# Reshaping a minibinder against a BRO-N domain protein

The target is a BRO-N domain-containing protein from Bacillota, possibly just one domain of it. Its site combines largely hydrophobic helical surfaces with loops bearing aromatic side chains.

Target sequence: MNNEPYFVGKDVASILGYKNISDTLKKHVDNEDKGVAKCDTLGGTQEMTVINESGLYSLILSSTFPKREQGG

The starting binder, with 93 residues and four helices: SAARVLRALRTYMRLVRERLGGPISEREAEEMVEAMESMFAGLPRLEGQEEFLEKEKEKVEEVKDPKLRRYYERLYEIDKEALRRVEERRRQQ

Here is the predicted structure of the unmutated complex.
Amino acid sequence: MNNEPYFVGKDVASILGYKNISDTLKKHVDNEDKGVAKCDTLGGTQEMTVINESGLYSLILSSTFPKREQGG
Amino acid sequence: SAARVLRALRTYMRLVRERLGGPISEREAEEMVEAMESMFAGLPRLEGQEEFLEKEKEKVEEVKDPKLRRYYERLYEIDKEALRRVEERRRQQ
């Protein structure tokens, strides 16, 4: 039974101040912590990258202790 | 739910950015603890939360500037207190 929460990567990256979402997820989130989910949007159903709890923590840590590429 | 977790994170990150590198008042620290506590409470895995704190401490120890390191040490203590509160709440259930 899959009770693990998942988060739309775009939403997390936006909250954390990242500008290039695909690059951010590639650099800071392990492949095992990423997936694709179908999300309903106002423009229709879209496939979006999602991350699990471990991925969320990875992004928070990289945002708190930033490297040069994080935008504002 | 995921939405509540992200709302808590948004609050926490706003406070972090407003104080980056500067002093954090006791009132501001309490707000940050409550936001992080709310985020942790929405996430089910204690091992993940403990691992986050361990990694955060390692990152703090890598900071060379003494003023900035003190700021990040304060953040670590805030996040640690948030986890302590979640653990206490779980024991009382």
């Amino acid at each position: 039974m899959n009770n693990e929460p998942y988060f739309v990567g775009k939403d997390v990256a936006s909250i954390l101040g990242y500008k290039n979402i695909s690059d951010t997820l590639k650099k800071h989130v392990d492949n095992e912590d990423k997936g694709v989910a179908k999300c309903d949007t106002l423009g229709g159903t879209q496939e979006m990258t999602v991350i699990n709890e471990s991925g969320l923590y990875s992004l928070i840590l990289s945002s708190t202790f930033p490297k040069r590429e994080q935008g504002g | 739910s995921a939405a509540r977790v992200l709302r808590a994170l948004r609050t926490y990150m706003r406070l972090v950015r407003e104080r980056l590198g500067g002093p954090i008042s006791e009132r501001e620290a309490e707000e940050m603890v409550e936001a992080m506590e709310s985020m942790f409470a929405g996430l089910p895995r204690l091992e993940g939360q403990e691992e986050f704190l361990e990694k955060e401490k390692e990152k703090v120890e890598e900071v060379k500037d003494p003023k900035l390191r003190r700021y990040y040490e304060r953040l670590y203590e805030i996040d640690k207190e948030a986890l302590r509160r979640v653990e206490e709440r779980r024991r009382q259930q």

Every structure and outcome here comes from computer models of the complex, not from measurement. Each step makes replacements in the incumbent, the best binder so far.

## Step 1: glutamine 49 to tyrosine, phenylalanine 52 to lysine

On binder helix 3, Gln49 grazes target Glu53 and Tyr57, while Phe52 rests against target Tyr57, Ile60 and Leu61. Which way does binding move?

Result: Upward; predicted binding improves, and this becomes the incumbent. Both new residues meet target Tyr57 and Leu61. The ring and lysine's long hydrocarbon stem may cover that patch better together.

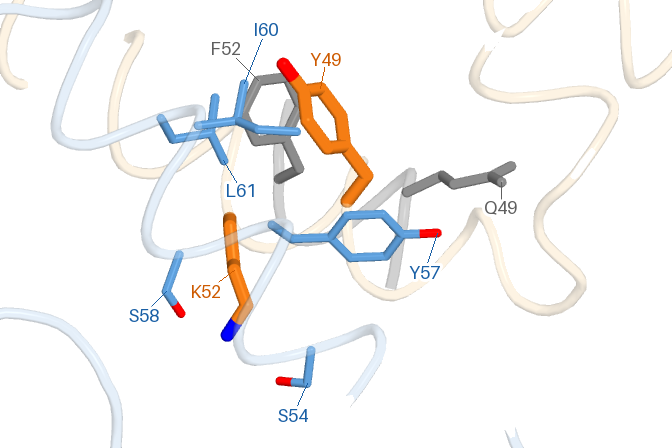
Glutamine 49 to tyrosine and phenylalanine 52 to lysine near target Tyr57 and Leu61, with old side chains overlaid in gray, new ones orange and target residues blue. The close-ups each come from a single predicted structure, whose polar contacts are dashed; the text goes by what most predictions agree on, which may be fewer bonds.

## Step 2: proline 44 to asparagine, arginine 45 to phenylalanine, lysine 64 to tyrosine, aspartate 79 to valine

In the binder's loops, Pro44 touches target Pro5 and Glu53, Arg45 salt-bridges target Glu4, and Lys64 has no steady partner. Helix 4's Asp79 skims target Leu61 and Phe65. Do these replacements raise binding?

Result: They don't; they lower predicted binding. The proline's packing and the salt bridge disappear while backbone hydrogen bonds form, leaving no clear single cause.

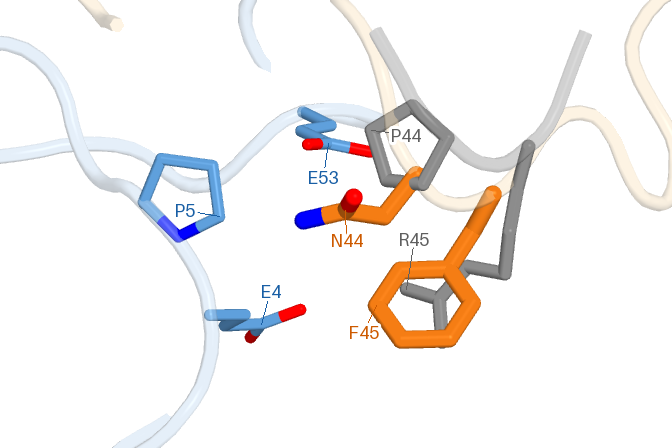
Proline 44 to asparagine and arginine 45 to phenylalanine near target Glu4, Pro5 and Glu53.

## Step 3: alanine 2 to glutamate, proline 44 to lysine, arginine 45 to serine, glutamate 56 to lysine

The same loop pair changes, alongside helix 1's Ala2, on target Phe7, and helix 3's Glu56, on target Leu61 and Phe65. Does binding drop?

Result: No, predicted binding holds steady, and the incumbent stays. The loop's backbone still bonds to target Glu53, and binder Lys56 bonds to target Pro66's backbone. The salt bridge seems dispensable or compensated.

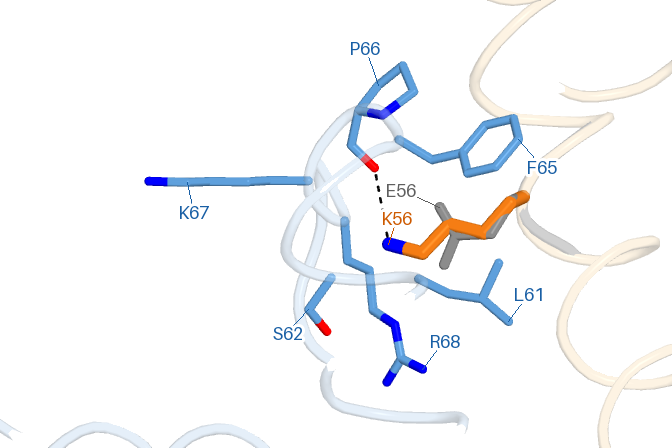
Glutamate 56 to lysine near target Leu61, Phe65 and Pro66.

## Step 4: lysine 59 to valine, valine 60 to isoleucine

On helix 3, Lys59 brushes target Pro66, and Val60 lies against target Phe65 and Pro66. Does the binder get stickier?

Result: No, it is modelled as about equally sticky and is not kept. Both hydrophobic replacements contact target Pro66, while binder Arg45 loses its salt bridge.

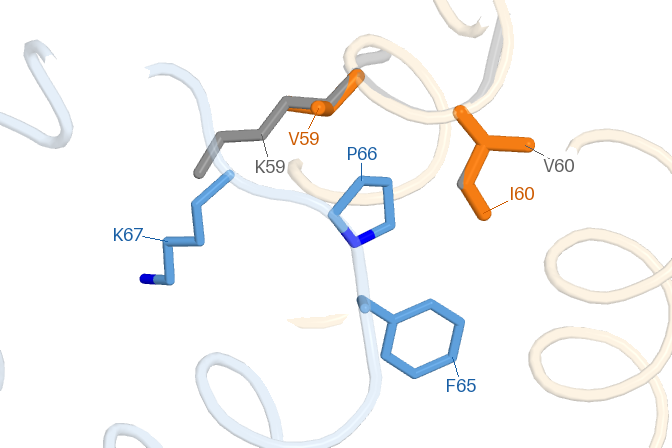
Lysine 59 to valine and valine 60 to isoleucine near target Phe65 and Pro66.

## Step 5: arginine 10 to tyrosine, leucine 75 to phenylalanine, tyrosine 76 to glutamine, aspartate 79 to leucine

Helix 1's Arg10 touches target Ile15. Helix 4's Leu75 and Tyr76 meet target Phe65, which binder Asp79 grazes. What would happen to binding?

Result: It would probably weaken greatly; no reliable bound arrangement emerges. Disturbed packing around target Phe65 is one possible cause.

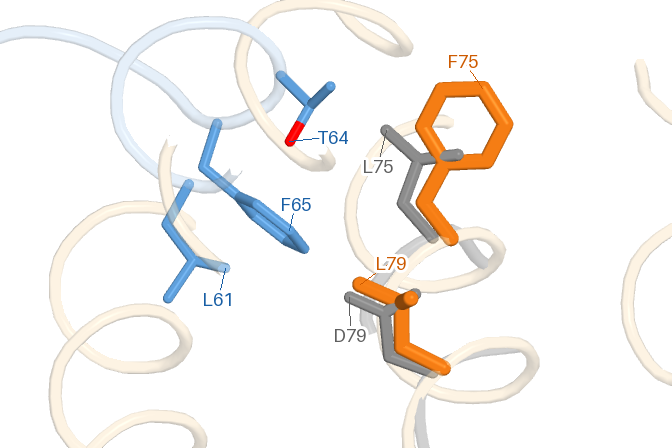
Leucine 75 to phenylalanine and aspartate 79 to leucine, overlaid on the earlier pose near target Phe65.

## Step 6: leucine 6 to histidine, leucine 46 to alanine

Helix 1's Leu6 sits against target Phe7 and Ile15; helix 3's Leu46 skims target Glu53 and Tyr57. In which direction does binding go?

Result: Downward; predicted binding deteriorates sharply, with no dependable placement. Polar histidine may suit that greasy patch poorly, and alanine may leave a cavity.

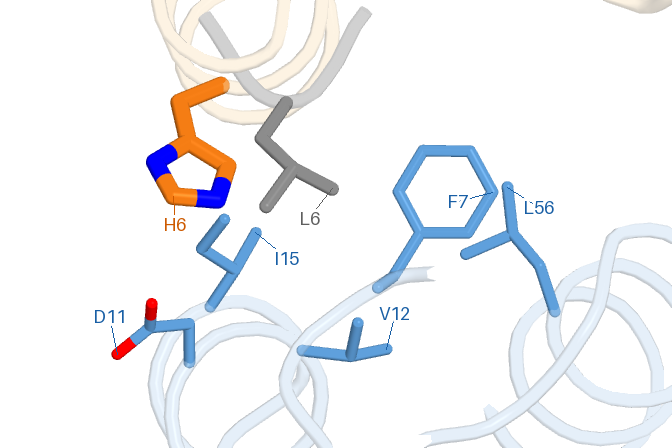
Leucine 6 to histidine, overlaid on the earlier pose near target Phe7 and Ile15.

## Step 7: tyrosine 49 to tryptophan, leucine 53 to tyrosine

On helix 3, Tyr49 covers target Tyr57 and Leu61, and Leu53 meets target Phe65. Do larger side chains raise binding here?

Result: They don't; predicted binding falls steeply. Binder Trp49 hydrogen-bonds to target Glu53 but leaves target Leu61, and binder Leu43 and Arg45 lose contacts. The extra bulk may displace their loop.

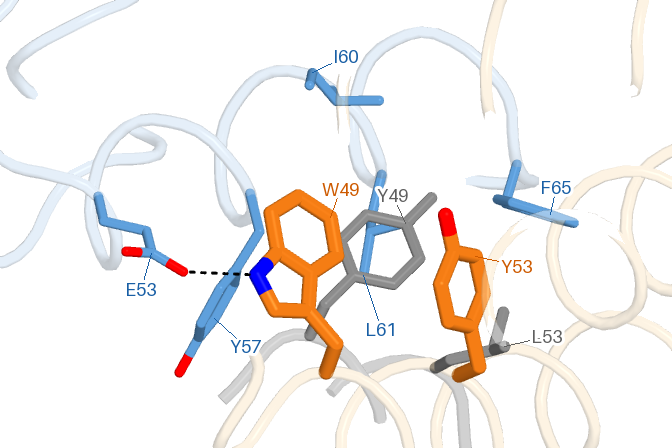
Tyrosine 49 to tryptophan and leucine 53 to tyrosine near target Glu53, Tyr57 and Phe65.

## Step 8: valine 60 to isoleucine, glutamate 87 to methionine

Binder Val60 touches target Phe65 and Pro66; helix 4's Glu87 has no lasting target contact. Does binding drop?

Result: No, it holds steady in the prediction, and the incumbent remains. Isoleucine keeps the same partners and methionine finds none. As in step 4, the extra carbon apparently adds little.

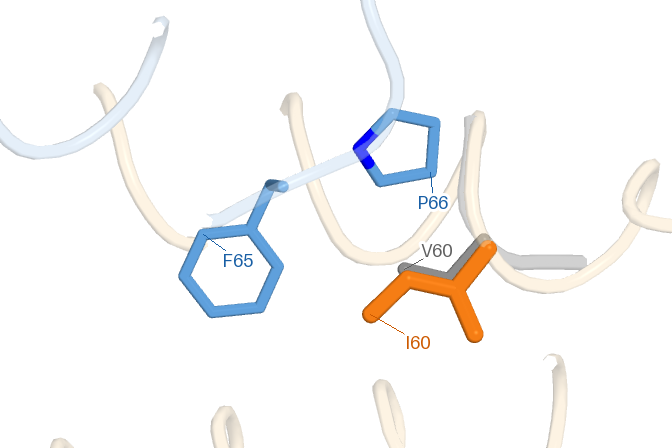
Valine 60 to isoleucine near target Phe65 and Pro66.

## Step 9: leucine 43 to tryptophan, glycine 48 to aspartate

Binder loop residue Leu43 nestles among target Phe7, Glu53, Leu56 and Tyr57; helix 3's Gly48 grazes that tyrosine. Is this variant stickier?

Result: No, it is predicted to be far less sticky, with no convincing fit. Tryptophan may overfill the leucine's niche, or aspartate may repel target Glu53.

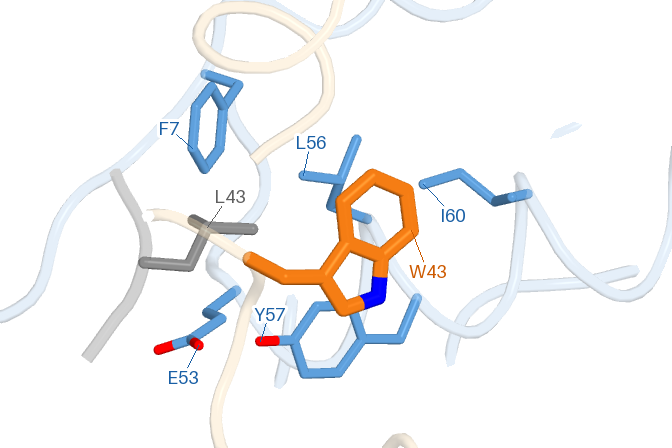
Leucine 43 to tryptophan, overlaid on the earlier pose near target Phe7, Leu56 and Tyr57.

## Step 10: alanine 41 to glutamate, glycine 48 to isoleucine, glutamate 56 to threonine, aspartate 79 to asparagine

Helix 2's Ala41 lacks steady target contact, and binder Gly48 skims target Tyr57. Binder Glu56 touches target Leu61 and Phe65, which binder Asp79 only brushes. What would binding do?

Result: It would likely improve, and this becomes the incumbent. Binder Ile48 now lies against target Ser54 and Tyr57, while binder Thr56 and Asn79 meet target Phe65; binder Glu41 remains unengaged. Isoleucine plausibly fills space that glycine leaves empty, although no replacement is tested alone.

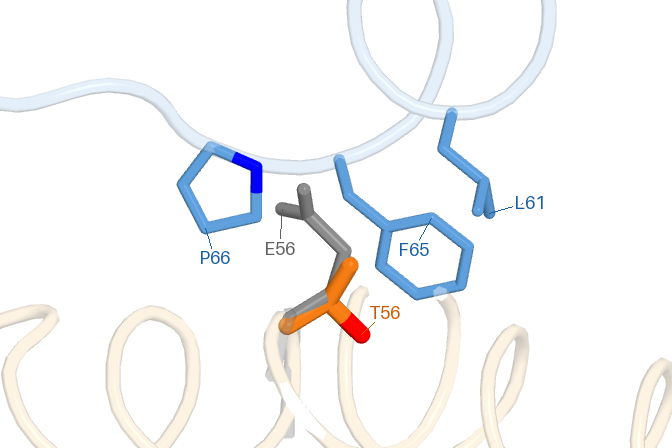
Glutamate 56 to threonine near target Leu61, Phe65 and Pro66.

## Step 11: alanine 2 to valine, leucine 6 to isoleucine, leucine 46 to phenylalanine, lysine 52 to alanine

Binder Ala2 and Leu6 touch target Phe7, and binder Leu46 grazes target Tyr57. Binder Lys52 lies along that tyrosine and hydrogen-bonds to target Ser58. Which way does binding shift?

Result: Far downward in the prediction, leaving the complex uncertain. Alanine cannot supply lysine's reach or hydrogen bond, though the other replacements may matter as much.

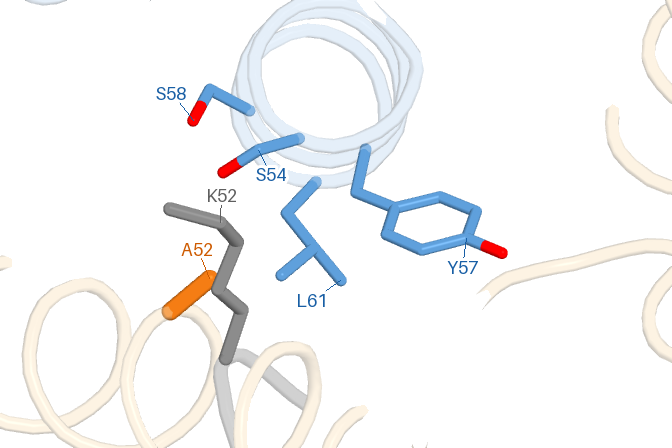
Lysine 52 to alanine near target Tyr57 and Ser58.

## Step 12: tyrosine 49 to valine, threonine 56 to methionine

Binder Tyr49 spans target Tyr57 and Leu61; binder Thr56 touches target Phe65. Does this pair raise binding?

Result: It doesn't; predicted binding declines. Methionine gains target Leu61 as valine loses it, and binder Leu43 and Ile48 leave target Tyr57. The Tyr49 ring may support its binder neighbours' packing.

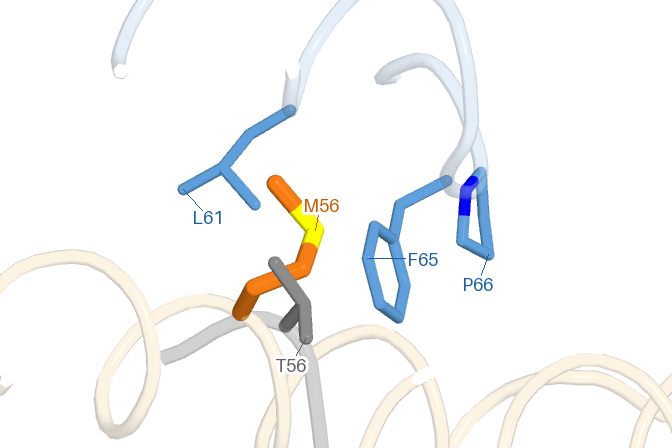
Threonine 56 to methionine near target Leu61 and Phe65.

## Step 13: methionine 13 to leucine, proline 44 to glutamate, isoleucine 48 to glutamate, tyrosine 49 to phenylalanine

Helix 1's Met13 reaches target Ile15, Leu16 and Thr64. Binder Pro44 touches target Pro5 and Glu53; binder Ile48 and Tyr49 share target Tyr57. Does binding drop?

Result: Yes, predicted binding drops. Leucine misses target Thr64, and the glutamates give up target Pro5 and Ser54, while phenylalanine keeps tyrosine's partners. Thinner packing and added negative charge near target Glu53 may both contribute.

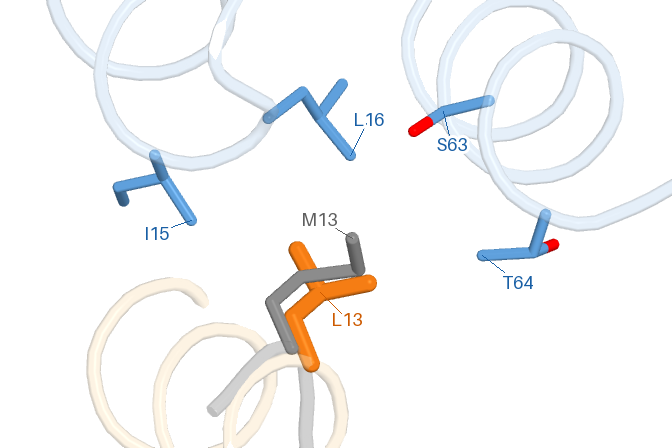
Methionine 13 to leucine near target Ile15, Leu16 and Thr64.

## Step 14: leucine 6 to phenylalanine, arginine 17 to phenylalanine, leucine 43 to threonine, tyrosine 76 to phenylalanine

Both binder leucines contact target Phe7, and binder Tyr76 meets target Phe65. Helix 1's Arg17 hydrogen-bonds to the backbone of target Ile15 and Leu16. Does the binder become stickier?

Result: No, it is computed to be much less sticky and cannot be placed reliably. Phenylalanine cannot make arginine's hydrogen bonds, and reshaping both leucines may compound that loss.

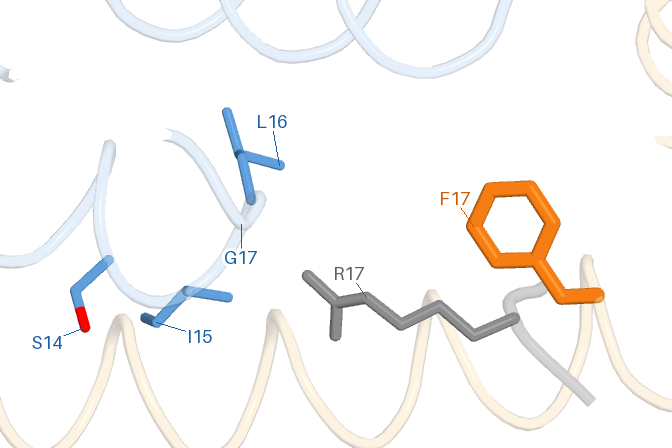
Arginine 17 to phenylalanine, overlaid on the earlier pose near target Ile15 and Leu16.

## Step 15: alanine 2 to leucine, methionine 13 to arginine, arginine 17 to tyrosine, leucine 53 to glutamine

Binder Met13 and Arg17 engage target Ile15 and Leu16; binder Ala2 and Leu53 touch target Phe7 and Phe65, respectively. How would binding respond?

Result: It would probably weaken severely; no trustworthy complex emerges. Placing charged or polar groups against hydrophobic surfaces is a plausible cost.

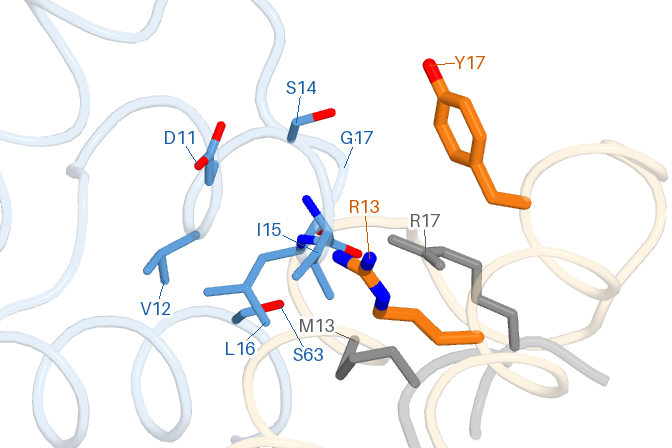
Methionine 13 to arginine and arginine 17 to tyrosine, overlaid on the earlier pose near target Ile15 and Leu16.

## Step 16: arginine 10 to lysine, leucine 43 to glutamine, lysine 52 to arginine, leucine 53 to aspartate

Binder Arg10 meets target Ile15, binder Leu43 and Lys52 share target Tyr57, and binder Leu53 touches target Phe65. Where does binding head?

Result: Downward; predicted binding deteriorates greatly, and the binder's position is unresolved. The polar substitutes for leucine are likely suspects, since burying such groups strips away their water.

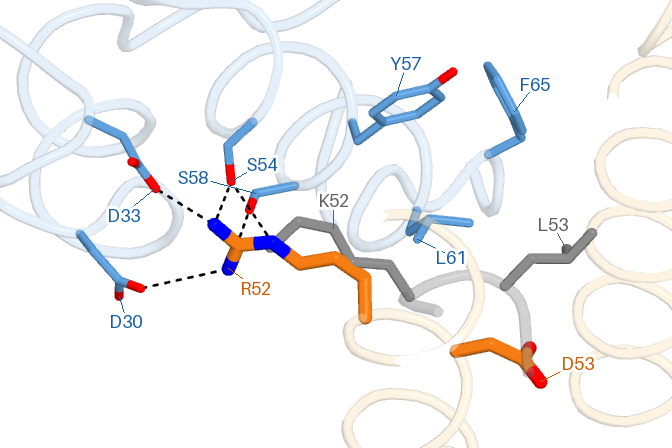
Lysine 52 to arginine and leucine 53 to aspartate near target Tyr57, Leu61 and Phe65.

## Step 17: methionine 39 to alanine, arginine 45 to asparagine

Helix 2's Met39 rests on target Ile60; binder Arg45 touches target Glu53 and bonds to it through the backbone. Do these replacements raise binding?

Result: They don't; predicted binding falls sharply. Asparagine adds a hydrogen bond to target Glu53, but alanine loses target Ile60, and binder Leu9 and Met13 leave target Ile15. Methionine may brace this hydrophobic cluster.

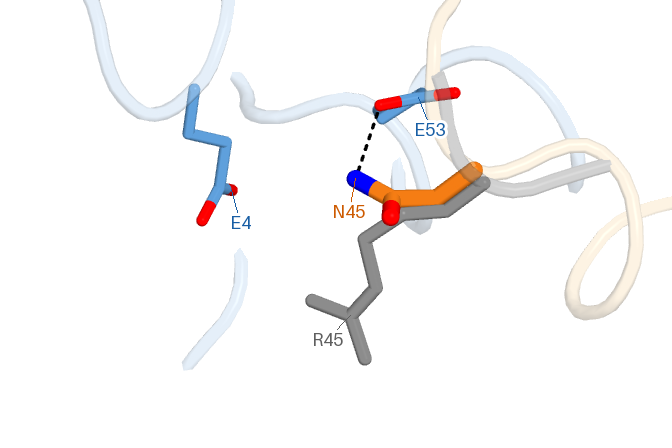
Arginine 45 to asparagine near target Glu4 and Glu53.

## Step 18: leucine 6 to isoleucine, arginine 17 to methionine, leucine 46 to phenylalanine, tyrosine 72 to tryptophan

Binder Leu6 and Arg17 engage target Ile15, binder Leu46 skims target Tyr57, and helix 4's Tyr72 covers target Phe65 and Pro66. Does binding drop?

Result: Yes, predicted binding plunges, without a credible docking arrangement. Step 11 shares both leucine replacements, suggesting that shape matters even among hydrophobic residues, though losing arginine's hydrogen bonds could also hurt.

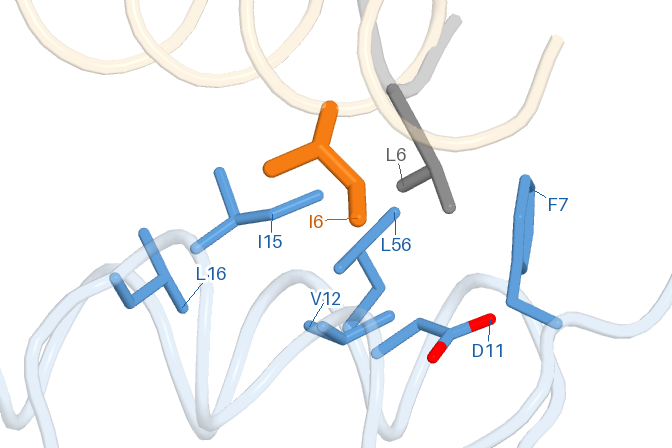
Leucine 6 to isoleucine near target Phe7 and Ile15.

## Step 19: leucine 9 to glutamate, arginine 10 to aspartate, tyrosine 72 to glutamate, leucine 75 to isoleucine

Helix 1's Leu9 contacts target Ile15, Leu16 and Ile60, with binder Arg10 also on target Ile15. Binder Tyr72 and Leu75 meet target Phe65. Is this variant stickier?

Result: No, it is modelled as far less sticky. Binder Glu9 hydrogen-bonds to target Ser63 and binder Glu72 salt-bridges target Arg68, but the binder shifts, and its Val5 and Leu6 leave target Phe7. The new polar bonds apparently cannot repay the lost packing.

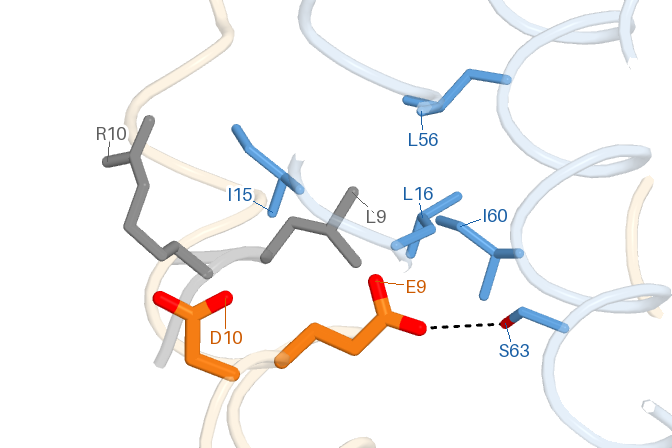
Leucine 9 to glutamate and arginine 10 to aspartate near target Ile15, Leu16 and Ser63.

## What this target wants

The best design comes from step 10 and is predicted to bind far better than the start. It carries Tyr49 and Lys52 from step 1, plus Glu41, Ile48, Thr56 and Asn79.

Final sequence: SAARVLRALRTYMRLVRERLGGPISEREAEEMVEAMESMFEGLPRLEIYEEKLEKTKEKVEEVKDPKLRRYYERLYEINKEALRRVEERRRQQ

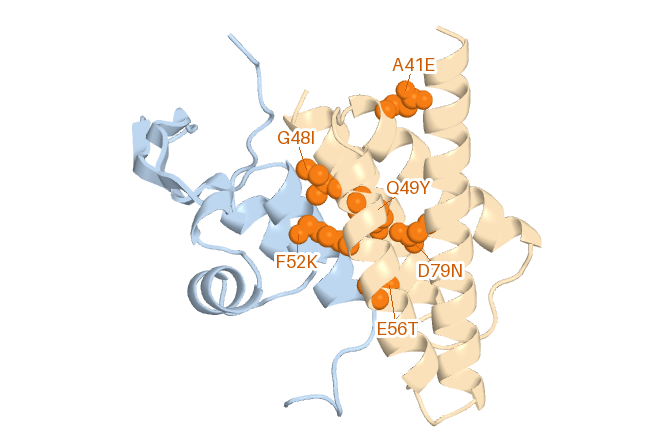
The final complex, with the target pale blue, the binder pale orange and side chains differing from the start as orange spheres.

The predictions favor closely fitted hydrophobic coverage. Binder Leu6, Leu9, Met13, Met39 and Leu43 cover the surface formed by target Phe7, Ile15, Leu16 and Ile60, with binder Arg17 donating hydrogen bonds to the adjacent backbone. Around target Tyr57, they favor the binder's combination of branched Ile48, aromatic Tyr49 and long, polar-tipped Lys52. Target Phe65 takes hydrophobic company from binder Leu53, Val60, Tyr72, Leu75 and Tyr76, while binder positions 56 and 60 tolerate some variation.

The predictions disfavor polar groups on those hydrophobic patches, extra bulk at binder positions 43, 49 and 53, shortening Met39, and replacing Leu6 or Arg17. Because replacements come in groups, each positional preference is an inference. The broad pattern favors preserving packing over trading it for another hydrogen bond or salt bridge.